# Side-chain recognition between a minibinder and a bacterial PIN domain protein

Target, a bacterial PIN domain protein: MVLVDSSVWIGYFRGEKKAKHLDHLIETNTACVNDLILAELLPSIAHKNEPDLRELLLVVQRIPLVIRWDHIISMQTANLKNGINKVGIPDLIIMQNAQEHSVPLFTLDRHFALMSKIHGITLYEV

Starting minibinder, 66 residues: MSATLRFAVSLARRALRQGKKNKEAQKIVKIVEKMLKKAEKKGASSKDEKEFIKLLKKILKLFKKQ

The site was a largely helical surface where target Trp9, Tyr12, Phe13, Ile26, Leu53, Leu56, Leu57 and Val60 formed a hydrophobic patch, flanked by the acidic Asp23, Glu27, Glu50, Asp52 and Glu55. The binder's first helix lay across the patch, while its third reached target Asp52, Glu55 and Val59.

All structures and binding effects here are model predictions, and experiments might show otherwise. Each mutant was compared with its parent, the best design up to that point.

## K34A/I53A

Binder Lys34, in helix 2, had no stable target contact, while Ile53, in helix 3, rested against target Asp52. Introducing K34A/I53A lowered the predicted affinity. Neither alanine engaged the target, and binder Lys57 lost its salt bridge to Asp52. Shortening residue 53 may have loosened helix 3's hold, though the edits were not separated.

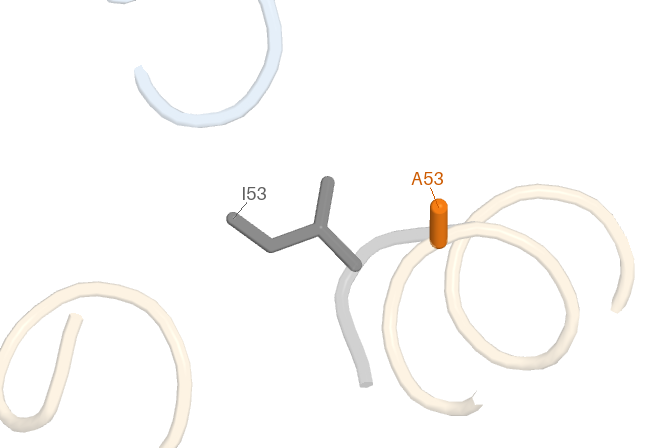
I53A with the old binder overlaid on the new pose, old side chain gray and new orange, and no target residue (blue in close-ups) near enough to draw. In every panel, a dashed line is a polar contact in that particular model; the description keeps to bonds found in a majority of the models.

## Q18E/L55I

Neither Gln18 in binder helix 1 nor Leu55 in helix 3 had a lasting hold on the target. The binder with Q18E/L55I roughly matched the parent in predicted binding and was not retained. Glu18 only grazed target Asn29 and Ile55 stayed clear, so both probably lay too far out to matter.

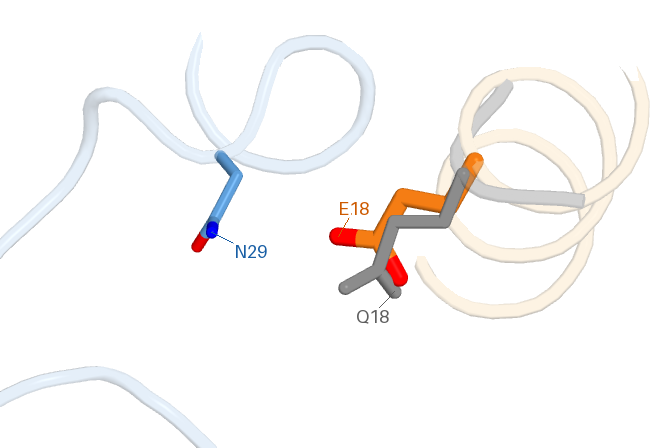
Q18E beside target Asn29.

## T4V/I53Y

Binder Thr4 hydrogen-bonded to target Glu50 and, like binder Ile53, touched target Asp52. T4V/I53Y, when compared with the parent, produced far looser predicted binding. Valine, lacking a hydroxyl, lost the hydrogen bond and merely brushed target Leu53 and Leu56, while Tyr53 still met Asp52. The missing bond or the bulkier ring could have been responsible.

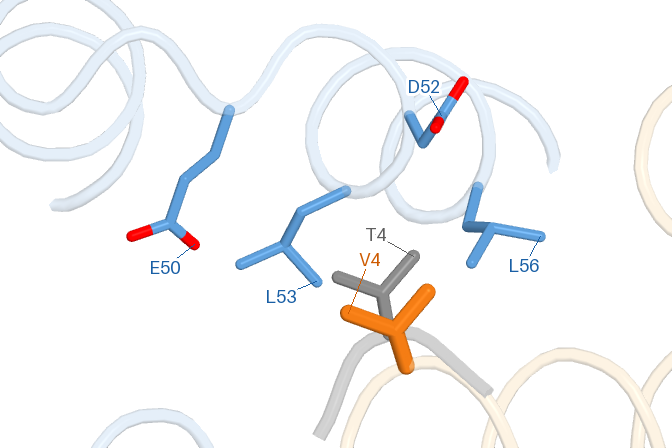
T4V among target Glu50, Asp52, Leu53 and Leu56.

## A8K/R17M

In binder helix 1, Ala8 skimmed target Leu56 and Arg17 leaned on target Thr28. Once A8K/R17M was in the sequence, computed affinity was lower. Lys8 still only skimmed Leu56, and Met17 touched target Glu27 and Thr28. The pose shifted, however, and binder Ile53 and Lys57 lost interactions with target Asp52, perhaps outweighing the new contacts.

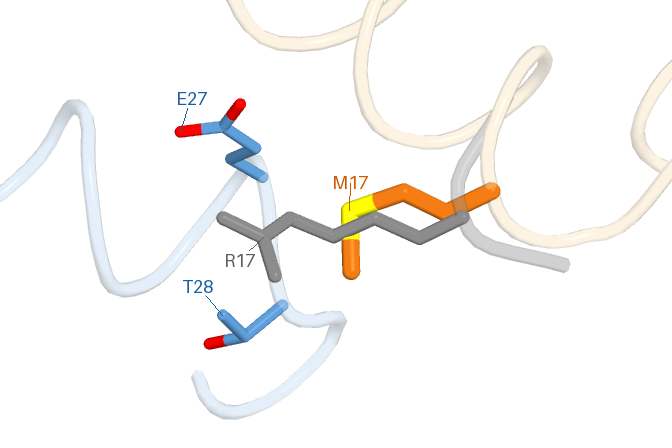
R17M with target Glu27 and Thr28.

## R13E/R14E

Binder Arg13 formed a salt bridge with target Glu27, while Arg14 lay against Ile26 and Glu27 and hydrogen-bonded to Asn29. The binder was changed by R13E/R14E, and what followed was impaired binding in the model. Glu13 placed a negative charge close to Glu27, and Glu14 kept only a faint contact there. Repulsion and lost polar bonds were the likely causes.

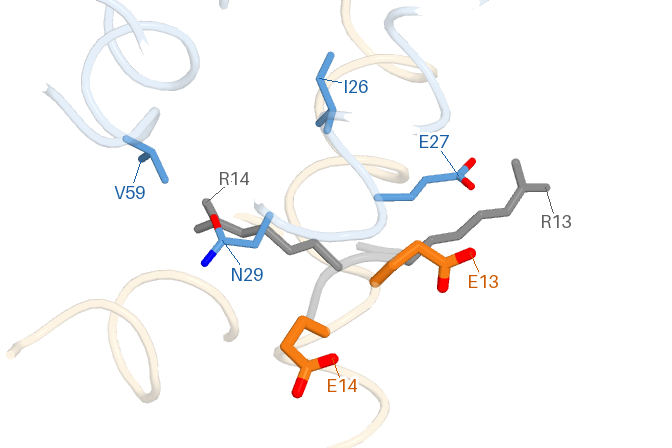
R13E/R14E with target Ile26, Glu27, Asn29 and Val59.

## K50R/L56K

In binder helix 3, Lys50 stood clear of the target and Leu56 lightly touched the target's own Leu56. Introducing K50R/L56K reduced the predicted affinity. Neither new residue engaged the target, and binder Ile53 and Lys57 lost interactions with target Asp52. Replacing a leucine with a charged residue may have disturbed the seating of helix 3.

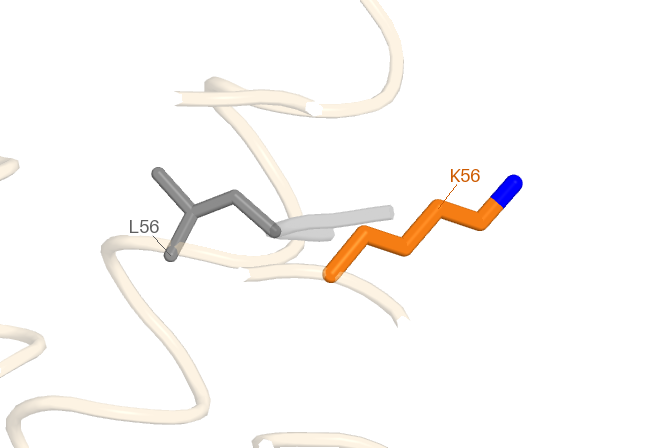
L56K with the old binder overlaid on the new pose, and no target residue near enough to draw.

## I53R/K57E

Binder Ile53 touched target Asp52, and Lys57 formed salt bridges with both Asp52 and Glu55. The binder with I53R/K57E was predicted to underperform the parent by a wide margin. Arg53 made its own bridge to Asp52, but Glu57 disengaged. The new ion pair apparently could not compensate for reversing a charge that faced this acidic edge.

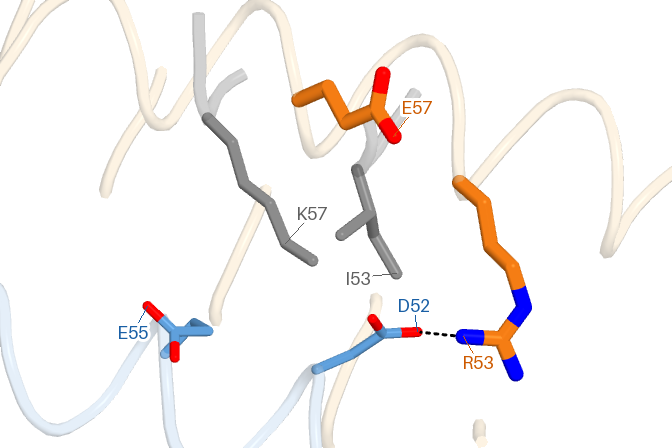
I53R/K57E with target Asp52 and Glu55.

## R6S/K30R

Binder Arg6 lay against target Tyr12 and paired with Asp23, whereas Lys30, in helix 2, had no regular partner on the target. R6S/K30R, compared with the parent, produced tighter predicted binding, and this mutant became the parent.

Ser6 scarcely reached Tyr12 and Asp23, and Arg30 stayed off the target. Elsewhere, binder Ile28 gained target Val59 and Ile31 gained Glu55 and Leu56, while some contacts from helices 1 and 3 lapsed. The binder may have settled more favorably onto helix 2, but the edited residues' own contacts did not explain the gain.

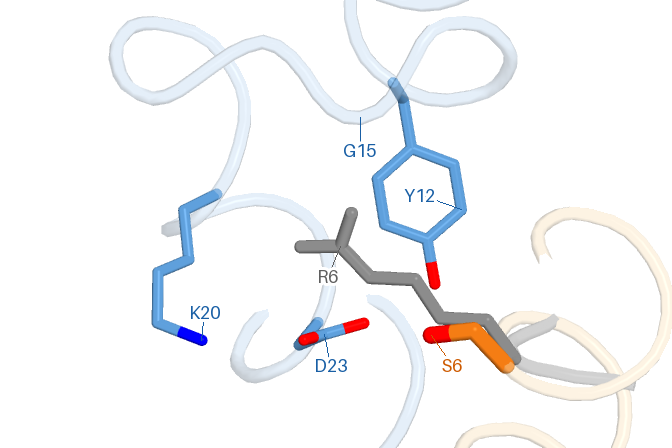
R6S with target Tyr12, Gly15, Lys20 and Asp23.

## T4V/S10N

In the new parent, binder Thr4 only brushed target Glu50, Leu53 and Leu56, while Ser10 hydrogen-bonded to Asp23 and touched Ile26. With T4V/S10N in the sequence, predicted affinity was essentially unchanged, and the parent stayed. Val4 settled against Leu53, and Asn10 bonded to both target Tyr12 and Asp23. Valine was tolerated here, possibly because Thr4 no longer had a hydrogen bond to lose.

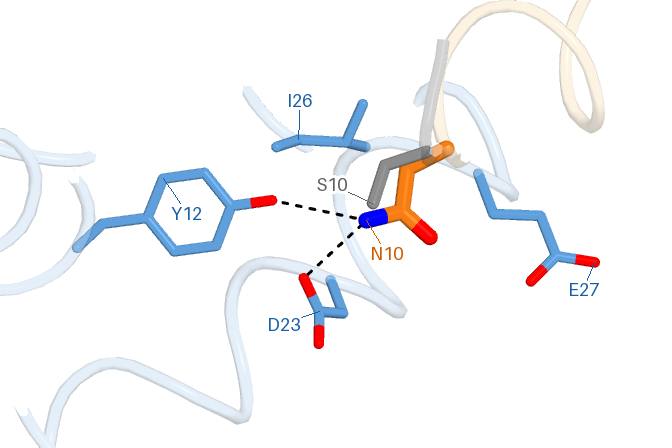
S10N with target Tyr12, Asp23, Ile26 and Glu27.

## A8Y/S10L

Binder Ala8 sat at the fringe of target Leu56, and Ser10 lay against target Asp23 and Ile26. The binder was changed by A8Y/S10L, and severe impairment of predicted binding followed. The mutant could not be placed reliably, so its contacts were unknown. Two larger side chains may have crowded helix 1 off the surface, though neither could be blamed individually.

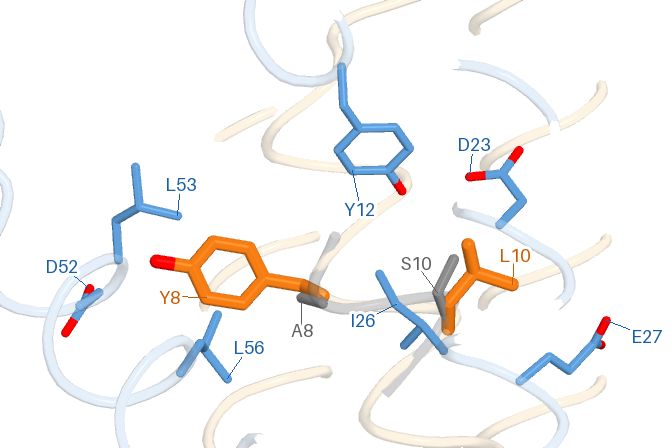
A8Y/S10L with target Tyr12, Asp23, Ile26, Glu27, Asp52, Leu53 and Leu56.

## S10N/K34R

Binder Ser10 bonded to target Asp23, and Lys34 by now formed a salt bridge with target Glu55. Introducing S10N/K34R kept predicted affinity about level, and the edits were not adopted. Asn10 again added a bond to target Tyr12, and Arg34 bridged both Asp52 and Glu55, while binder Ile31 lost target Leu56. Extra polar bonds may have yielded little because they replaced bonds to water.

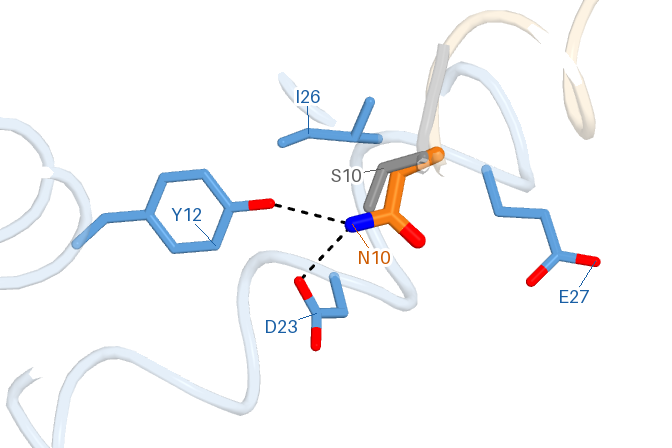
S10N beside target Tyr12, Asp23, Ile26 and Glu27.

## F7D/K34M

Binder Phe7 nestled among target Trp9, Tyr12, Phe13, Ile26, Leu53, Leu56, Leu57 and Val60, and binder Lys34 paired with target Glu55. The binder with F7D/K34M fell far short of the parent in predicted binding. No trustworthy arrangement of the complex emerged. Aspartate would leave the hydrophobic pocket underfilled and bury a charge, the likeliest cause, although methionine also removed a salt-bridge partner.

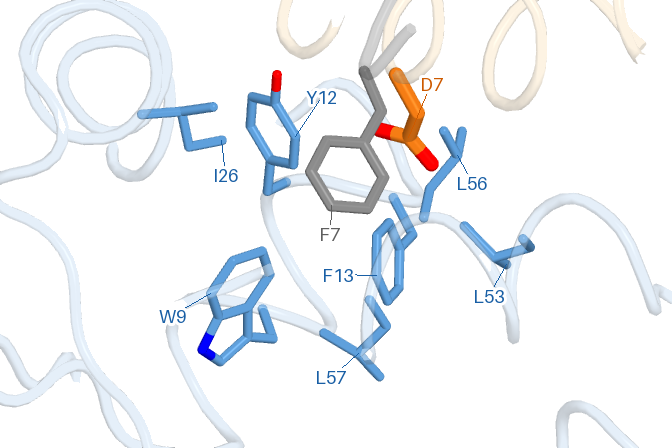
F7D overlaid on the earlier design's pose, with target Trp9, Tyr12, Phe13, Ile26, Leu53, Leu56 and Leu57.

## L11M/L16K

In binder helix 1, Leu11 contacted target Ile26 and Leu56, while Leu16 stood apart from the target. L11M/L16K produced tighter modelled binding than the parent and was carried forward.

Met11 kept both contacts and extended to target Val59 and Val60. Binder Lys27 also gained Val59, and Ile31 gained target Asp52. Methionine's longer, flexible chain plausibly covered the hydrophobic patch more fully, though Lys16, which remained off the interface, may have contributed indirectly.

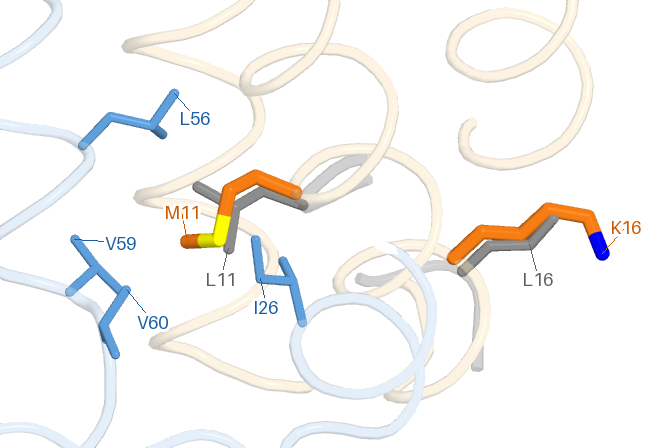
L11M/L16K with target Ile26, Leu56, Val59 and Val60.

## S10A/K42E

In this parent, binder Ser10 hydrogen-bonded to target Tyr12 and Asp23 and touched Ile26, while Lys42, in helix 2, made no consistent contact. Once S10A/K42E was present, computed affinity was about the same, so the parent stood. Ala10 kept only Ile26, Glu42 stayed clear, and binder Lys38 lost a bridge to target Asp52. The serine's hydrogen bonds seemed to be worth little overall.

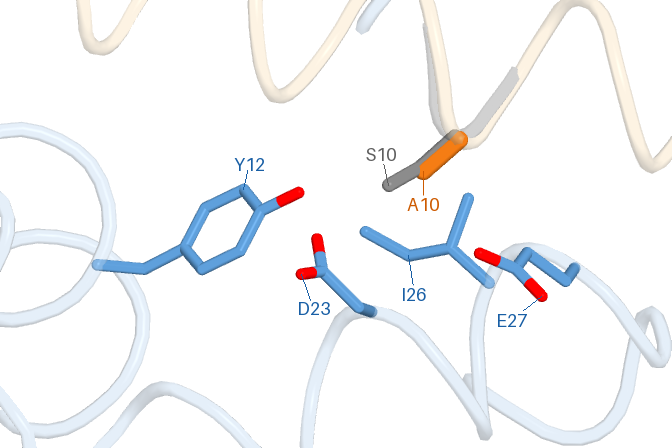
S10A with target Tyr12, Asp23, Ile26 and Glu27.

## R13K/L62A

Binder Arg13 paired with target Glu27, and Leu62, in helix 3, lay outside the interface. The change to R13K/L62A had no clear net effect on predicted binding and was not kept. Lys13 touched Glu27 without a salt bridge, and Ala62 made no contact. A nearby positive charge may have been sufficient.

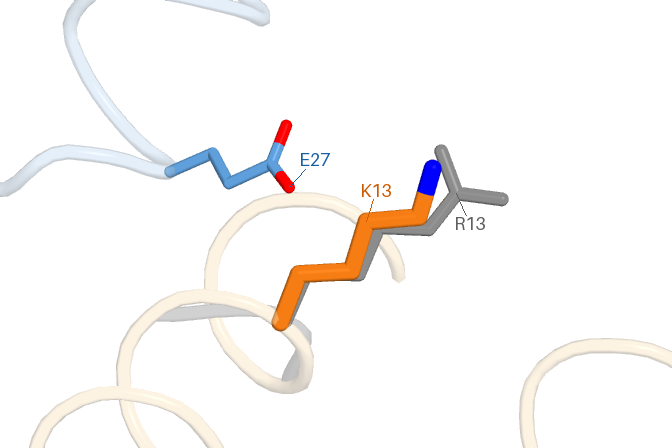
R13K beside target Glu27.

## S10A/R13K

Binder Ser10 bonded to target Tyr12 and Asp23, and Arg13 bridged to Glu27. Introducing S10A/R13K left predicted affinity near that of the parent, which was retained. Ala10 again touched only target Ile26, while Lys13 this time formed the salt bridge. Neither the hydroxyl nor the guanidinium group appeared essential.

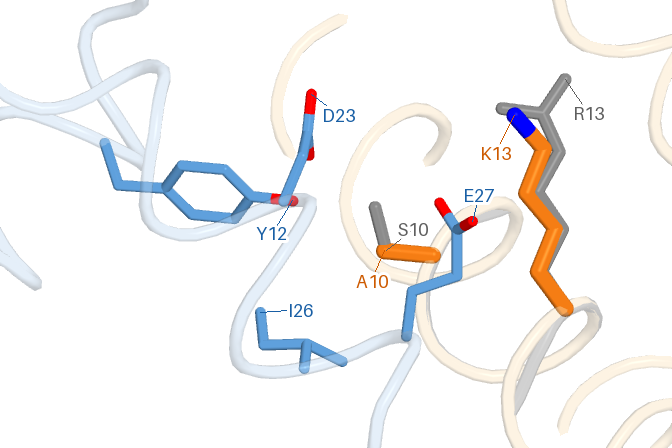
S10A/R13K with target Tyr12, Asp23, Ile26 and Glu27.

## What the target wanted from a binder

The best design carried R6S/L11M/L16K/K30R and was predicted to bind far better than the starting binder, with a confidently modelled interface.

Final sequence: MSATLSFAVSMARRAKRQGKKNKEAQKIVRIVEKMLKKAEKKGASSKDEKEFIKLLKKILKLFKKQ

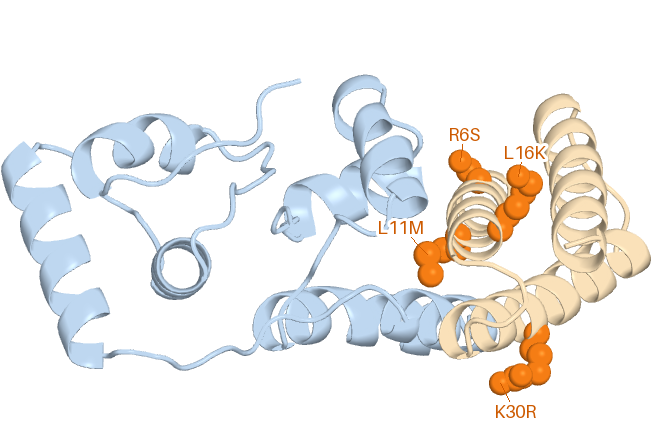
The final complex, with the target pale blue, the binder pale orange and side chains that differ from the start as orange spheres.

The predictions favored a hydrophobic center on binder helix 1: aromatic Phe7 in the pocket, and flexible Met11 reaching across target Ile26, Leu56, Val59 and Val60. Helix 2 had taken over from helix 3 alongside it, with binder Ile28 against target Val59 and Ile31, Val32 and Met35 against Leu56.

Around this center, the predictions favored positive charge facing the target's acids. Binder position 13 accepted arginine or lysine opposite Glu27, and Arg14 bonded to target Asn29 and the backbone of Val59. Binder Lys34, for which arginine also served, joined Lys38 in pairing with the Asp52–Glu55 edge. Position 10 accepted serine, alanine or asparagine, and the salt bridge from position 6 was dispensable.

Judging from paired edits, the predictions argued against a charge in the Phe7 pocket, bulky residues at positions 8 and 10 together, and glutamates facing the target's acidic residues. Added polar bonds did not reliably help, whereas both predicted improvements came with broader contact on the hydrophobic surface around target Leu56 and Val59.